# Refining a minibinder against YecD, round by round

The target was the bacterial isochorismatase family protein YecD: MTELNASRTALVVIDLQDGILPFAGGPHSANDVVARAARLAEKFRANGSPVVMVRVGWSSDYAEALKQPVDTAPPGHALPENWWSYPAALGKQESDIEVTKRQWGAFYGTDLELQLRRRGIDTVVLCGISTNIGVESTARNAWEMGFSLILAEDACSAASAEQHNHSLKFIFPRIARIRSTDEIIAAL

The starting design was a 67-residue, three-helix minibinder: MFKLSEEEKRELDEHIDDEEAREIALQAAENYLEYLKEQGISDDDSEEALEDAYYYQLFAYYLYFSQ

Structure prediction before any mutation:
Amino acid sequence: MTELNASRTALVVIDLQDGILPFAGGPHSANDVVARAARLAEKFRANGSPVVMVRVGWSSDYAEALKQPVDTAPPGHALPENWWSYPAALGKQESDIEVTKRQWGAFYGTDLELQLRRRGIDTVVLCGISTNIGVESTARNAWEMGFSLILAEDACSAASAEQHNHSLKFIFPRIARIRSTDEIIAAL
Amino acid sequence: MFKLSEEEKRELDEHIDDEEAREIALQAAENYLEYLKEQGISDDDSEEALEDAYYYQLFAYYLYFSQ
């Protein structure tokens, strides 16, 4: 892999929060995804590259939630107390940029694009949970917005390996460069 | 751990006719109990703990994956 320009590259970490970690069904475990994201974040900070920690959730009245008719609508319940917190192993720093999203895509209805553009970022390294949902939705948006994308495949996971592998086979090759955590770290 | 009431569990069971969602929720429940054990928060692996975790994850599945 060719070298990455640290001054124009940011790390975007999707939904590595305690309420979401149980849904790392495969192929990569929650512990592996978190550890690999932490290694990426440490390397990015060391090179002066921005690190963005994205989390998802809603207000207690769910005003931000989509309610259009669908075949599988959830019943209404309050979010658990631990929904929002970051695992300690992620090593989140106060200096990290924090983005709260309300839908699958991290750019939708957030200041993510503003944060990246004002720092001169044109390349995004993306990781997190779930590969085929929030990670993929964010990647599709970033692609259409003109960002270059690198997916840290081994720092992603989905509800099943099948769902993850579908995205890796049919979607990400068309919109990103797919790399391992080690390859990305070596390129910085 | 956040627990759903017996009434809430019943409402989920009546609302859901999706075997895949139940399989995902069961895997997520097992992952959650293992995470609590690894973090030193709880080592409860009883059938009751698994059931509570299962219904919590079934609720969370429908919330998270529908947005």

The site was built mostly from target loops. Binder helix 2 lay against target P22 and F23, while helix 1 and the N-terminal loop followed the proline-rich stretch from target T72 to P80. Helix 3 placed Y64 among target D15, I20, V56, I129 and S130, and the terminal Q67 reached target W58, Q103 and W104.

All the structures and effects described here were predicted by a model, and none was checked by experiment. Each round added mutations to the best design so far, called the template, and was compared with it. Residues belong to the binder unless marked as the target's.

## Helix 3 and the C-terminus

Round 1 combined N31D, Y64L and Q67A, and was predicted to be very harmful. In the template, N31 on helix 2 hydrogen-bonded to the backbone of target P22. Y64 bonded to target D15 and the backbone of target I129 and S130, while Q67 bonded to target L66, Q103 and W104. The mutant could not be placed reliably, so its contacts were unknown. Each mutation removed a side-chain hydrogen-bond donor, a plausible cost, but none could be blamed individually.

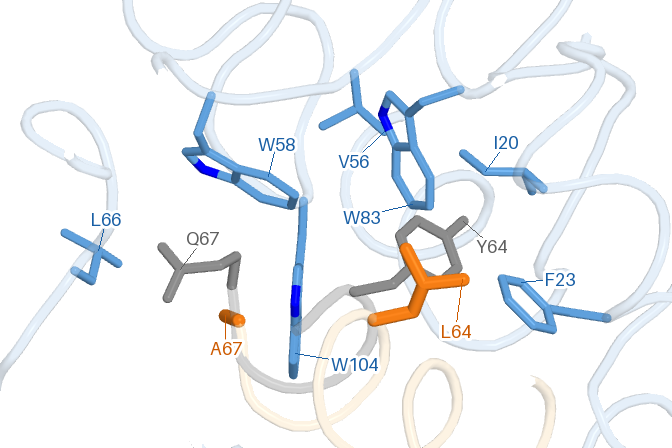
Y64L and Q67A near target I20, V56, W58 and W104, with old side chains in gray, new ones in orange and target residues in blue. Here and below, any dashes link polar atoms that lie close in one sampled model; the text counts only contacts that most of the models share.

In round 2, S5N, Y61W and S66E together were predicted to be harmful. The loop residue S5 had made no lasting contact, Y61 had rested on target F23, and S66 had only grazed target T72, P74 and W104. Again no dependable pose emerged. A bulkier ring or a new charge beside nonpolar groups may have fitted poorly.

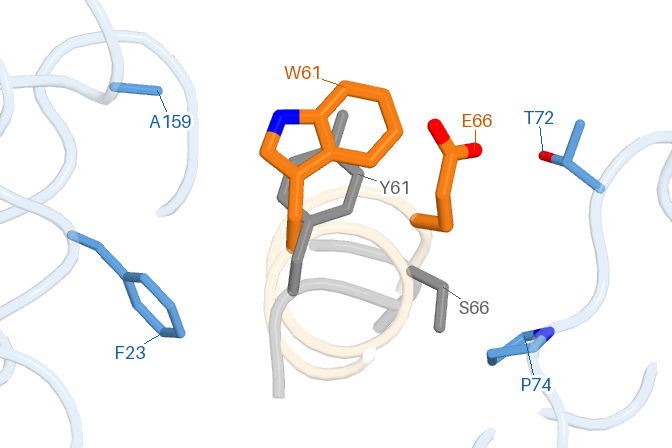
S66E and Y61W with target F23, T72, P74 and A159.

Round 3 put Y61S, L63H and F65T into helix 3, a set predicted to be harmful. S61 lost the contact with target F23. H63 exchanged packing on target W58, Y62 and L79 for hydrogen bonds to target Y62 and the backbone of target P75. T65 kept target F23 and gained a backbone bond to target W104, but left target I133. Nearby, A28 and N31 lost contacts with target P22. The new polar bonds apparently did not repay the lost nonpolar packing.

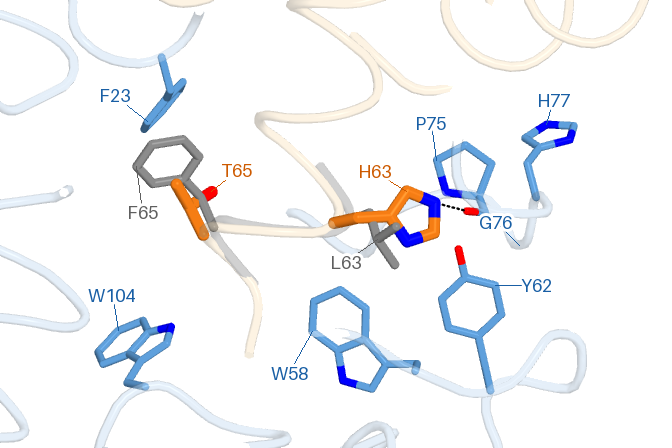
L63H and F65T among target F23, W58, Y62, P75 and W104.

## The N-terminal loop and helix 1

Round 4 tested F2I alone, which was predicted to be harmless but brought no gain. Isoleucine lay against target P80 as phenylalanine had, suggesting that this contact did not require an aromatic ring. The starting design remained the template.

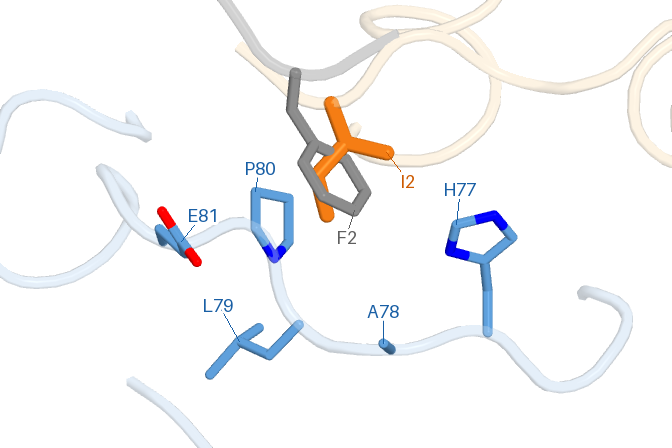
F2I beside the target segment from H77 to E81.

Pairing F2I with H15L in round 5 was predicted to be helpful. H15 had hydrogen-bonded to the backbone of target A73, whereas L15 packed against target T72. I2 touched target H77 as well as P80, F59 reached target P74, and F65 gained contacts with target W104 and S130, although L63 left target L79. Because F2I alone had been neutral, H15L probably drove the gain, alone or in concert with it. Both mutations entered the template.

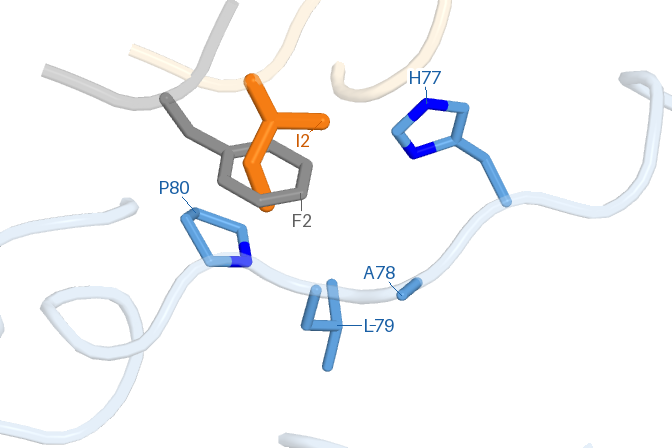
F2I with target H77, A78, L79 and P80.

## The flanks, along the target's P22 and H77 loops

For round 6, with E34R, Y35K and L63I, the predicted effect was harmful. Position 34 on helix 2 made no steady contact in either form. Y35 had hydrogen-bonded to target D18, but K35 did not engage it despite the opposite charge. I63 retained target W58 and Y62 and added target P74. The loss at position 35 may have mattered, as may isoleucine's branching near the backbone, which suits helices less well than leucine's shape.

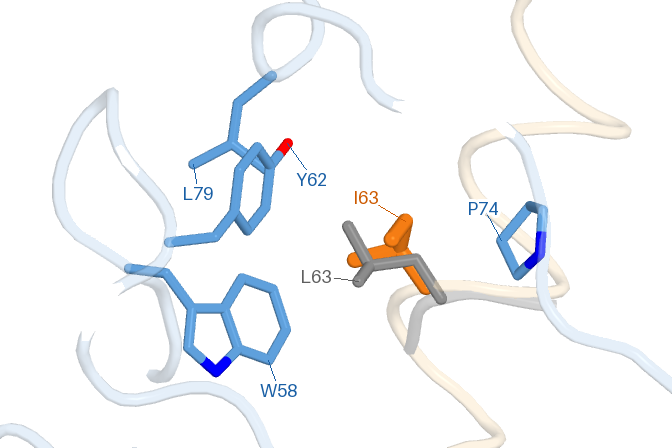
L63I beside target W58, Y62, P74 and L79.

Round 7 introduced L4Q and Y32W and was predicted to be harmful. In the N-terminal loop, Q4 replaced leucine's packing on target H77 with a hydrogen bond. On helix 2, W32 kept target P22 and extended to target N82. However, I2 lost target H77 and I24 lost target F23, so the new contacts may have come at the price of the fit elsewhere.

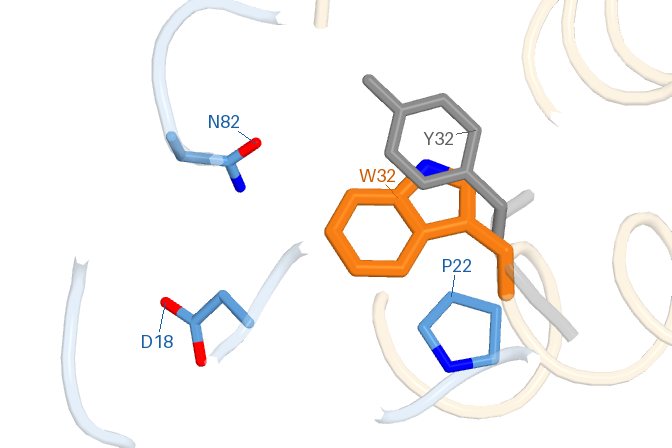
Y32W with target D18, P22 and N82.

L4F, L15H and L63I made up round 8, which was predicted to be harmful. F4 still lay on target H77, and I63 on target W58 and Y62. The restored H15 lost leucine's contact with target T72 without recovering its original hydrogen bond, and F59 left target P74. This agreed with a preference for leucine at position 15, although the other mutations could have contributed.

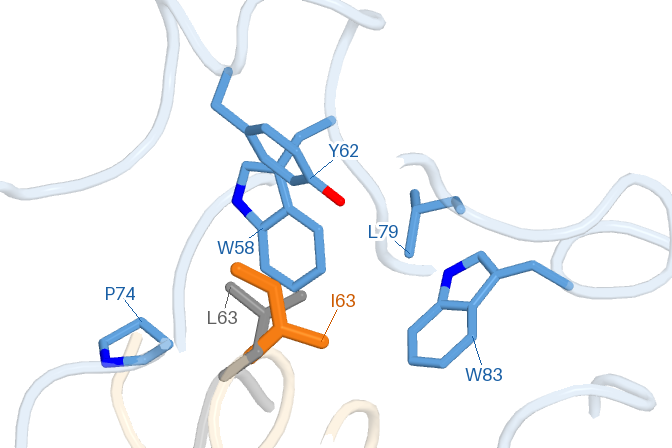
L63I among target W58, Y62, P74, L79 and W83.

## The center, around target I20, F23 and W58

In round 9, L4V with Y64R was predicted to be severely harmful. The shorter V4 no longer held target H77, and neither did I2. R64 preserved packing on target I20 and W83 and bonds to target I129 and S130, but lost target V56 and D15. Its neighbor F65 lost target W104 and S130. A flexible, charged side chain was probably a poor substitute for a flat ring in this partly nonpolar pocket, though its effect was not isolated.

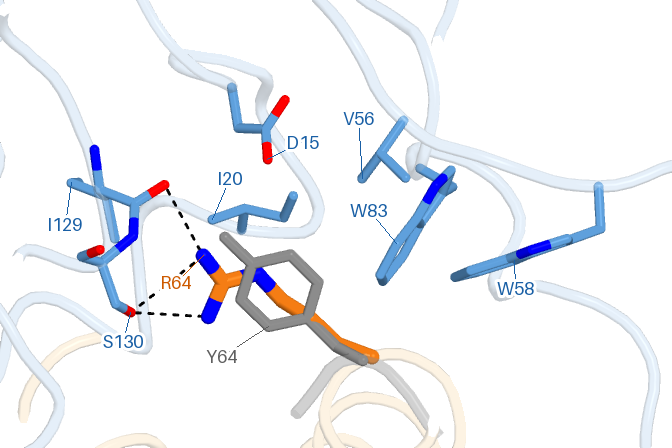
Y64R among target D15, I20, V56, W83, I129 and S130.

Round 10, combining I24M and Y61I, was predicted to be very harmful. I24 on helix 2 had touched target F23 and A159, and Y61 had met the same phenylalanine from helix 3. The mutant gave no trustworthy pose to explain the result. Since both replacements were hydrophobic, shape may have mattered here as well as nonpolar character.

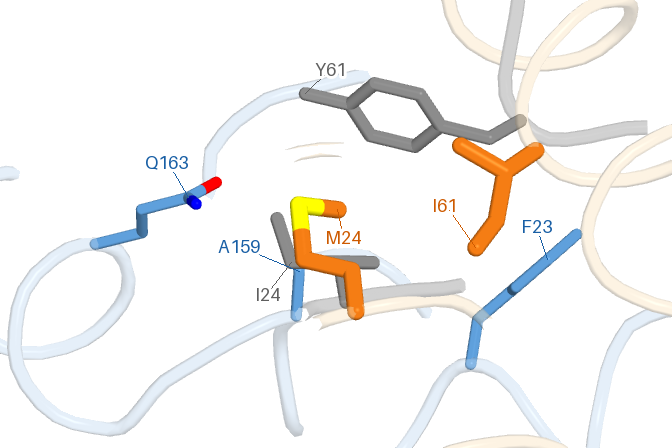
I24M and Y61I with target F23, A159 and Q163.

The mutations of round 11, L4F, E23A and A60V, were predicted to be helpful. F4 maintained the contact with target H77, and position 23 on helix 2 had no stable partner before or after. On helix 3, V60 kept alanine's contact with target F23 and also reached target W83, plausibly filling spare room, although it was never tested alone. L15 gained target P74, while F59 lost target H77 and Y62 lost target T72. Y64 gave up its bond to target D15, which therefore seemed dispensable. All three mutations were carried forward.

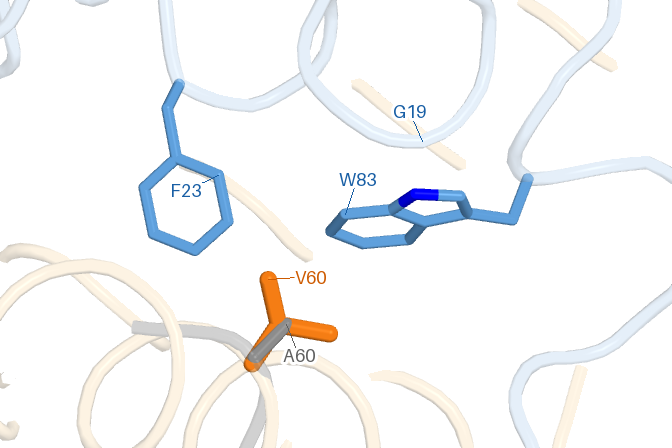
A60V beside target G19, F23 and W83.

Round 12 tried L15M and L63F, a pair predicted to be harmful. L15 had covered target T72, A73 and P74, whereas M15 shifted to target P74 and P75. F63 added target P74 to leucine's contacts. Elsewhere, E8 lost packing on target P75 and H77, Q67 lost its bond to target Q103, and E20 approached the similarly charged target E162. The longer chain and larger ring may have nudged the binder out of its earlier fit.

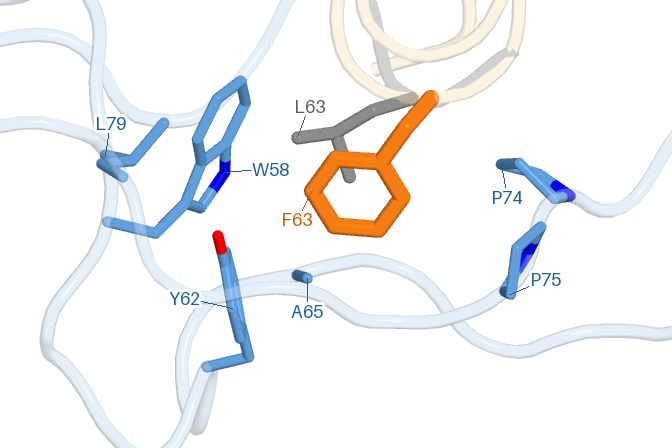
L63F with target W58, Y62, A65 and P74.

## The rim, near target D18 and L66

Round 13 made the single mutation Y35M, and it was predicted to be helpful. Tyrosine had touched and hydrogen-bonded to target D18. Methionine gave up the bond but spread across target D18, L21 and P22, while Q39, a turn further along helix 2, bonded to target D18 instead. The flexible, nonpolar side chain apparently suited this patch, with a neighbor satisfying the aspartate. M35 joined the template.

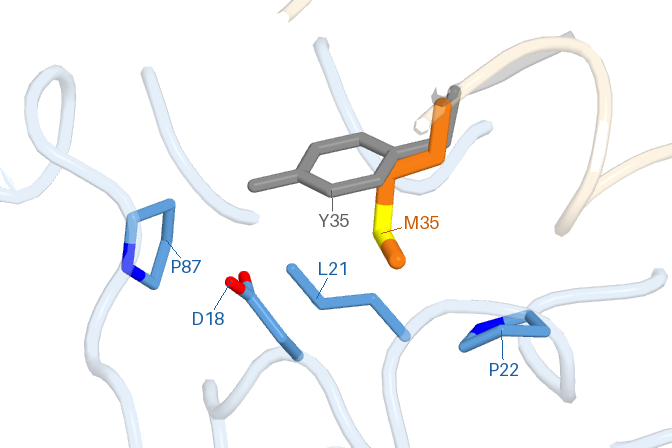
Y35M beside target D18, L21, P22 and P87.

A28M and Q67W followed in round 14 and were predicted to be strongly harmful. The small A28 had sat against target P22 and F23, but M28 touched only the latter, which I24 and Q57 both lost. W67 preserved packing on target W58, A65 and L66, yet made none of glutamine's bonds to target L66, Q103 and W104. Crowding at helix 2, the loss of a polar anchor, or both could account for the drop.

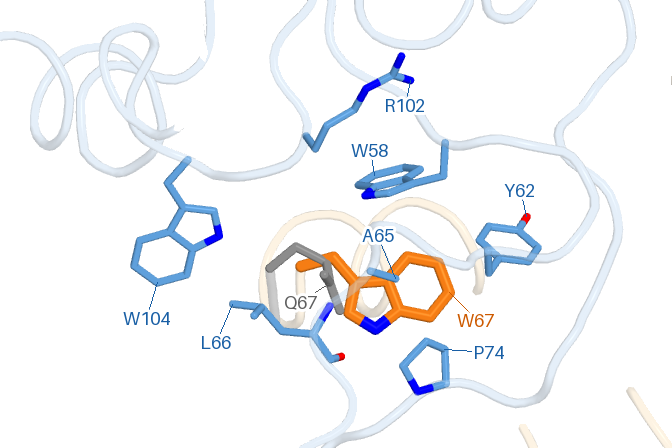
Q67W among target W58, A65, L66, R102 and W104.

## The target's proline-rich loop and F23

Round 15 changed helix 3 with Q57F and Y62I, and the predicted effect was very harmful. F57 added target P22 to glutamine's contact with target F23. I62 spread from target P74 onto target T72 and A73, while L15 lost that whole stretch and moved to target P75. Both mutated residues gained neighbors, but the apparent displacement of helix 1 may have cost more.

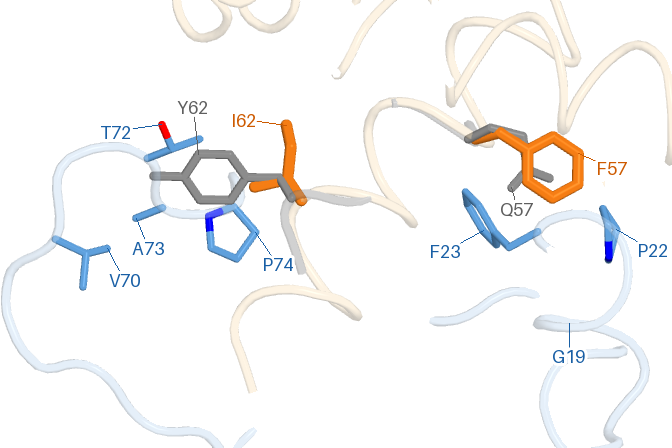
Y62I and Q57F with target P22, F23, T72, A73 and P74.

In round 16, E8R and L12P on helix 1 were predicted to be harmful. E8 had packed against target P75 and H77 and hydrogen-bonded to the histidine, and L12 had rested on target P75. Neither replacement held a contact. I2 and F4 also lost target H77, and L15 lost target P74. Proline lacks the backbone NH that helices rely on, so it may have distorted this one, and the charge reversal could have added to the damage.

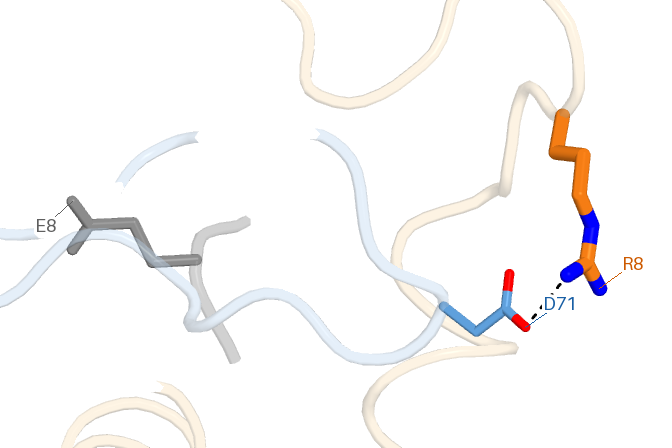
E8R near target D71, with the old binder superimposed on the new pose.

Round 17 tested I24V, which was predicted to be harmless, with no real change either way. Valine kept the contacts with target F23 and A159, suggesting that a slightly smaller branched side chain sufficed. The template retained I24.

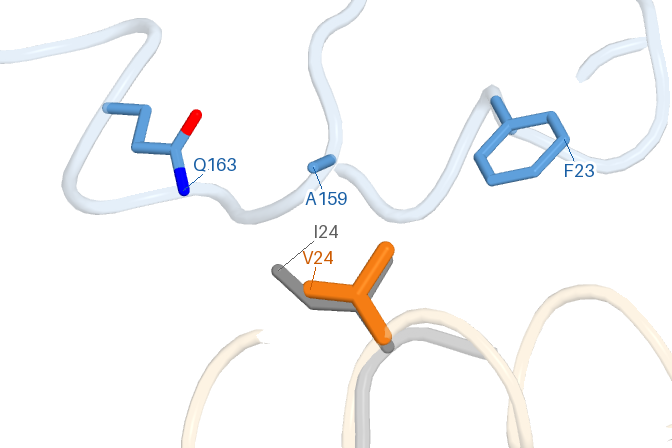
I24V beside target F23, A159 and Q163.

## The whole interface

The best design came from round 13 and carried F2I, L4F, H15L, E23A, Y35M and A60V. It was predicted to be far better than the start, and its interface was modelled with confidence.

Its sequence was: MIKFSEEEKRELDELIDDEEARAIALQAAENYLEMLKEQGISDDDSEEALEDAYYYQLFVYYLYFSQ

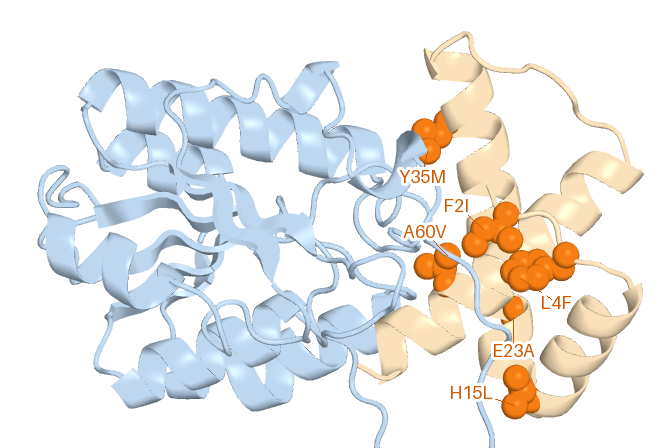
The final complex, with the target in pale blue, the binder in pale orange and the side chains that differ from the start as orange spheres.

The predictions favored a closely fitted nonpolar surface around target P22 and F23: isoleucine or valine at binder position 24, a small residue at 28, methionine at 35, valine at 60, and aromatic rings at 61 and 65. Along the target's proline-rich loop, they favored hydrophobic residues at binder positions 2 and 4 and an intact helix presenting E8, L12 and L15. At the C-terminus, they favored L63 against target W58 and Y62, followed by the binder's Y64 and Q67, which combined packing with hydrogen bonds.

Designs fared worse when they included polar replacements on the packing face of helix 3, extra bulk at 28 or 63, proline in helix 1, or substitutions at 64 or 67. Most of these warnings came from combined mutations and were less certain than the isolated preference for M35. Overall, the predictions favored added nonpolar contact where it left the binder seated on both target F23 and the proline-rich loop.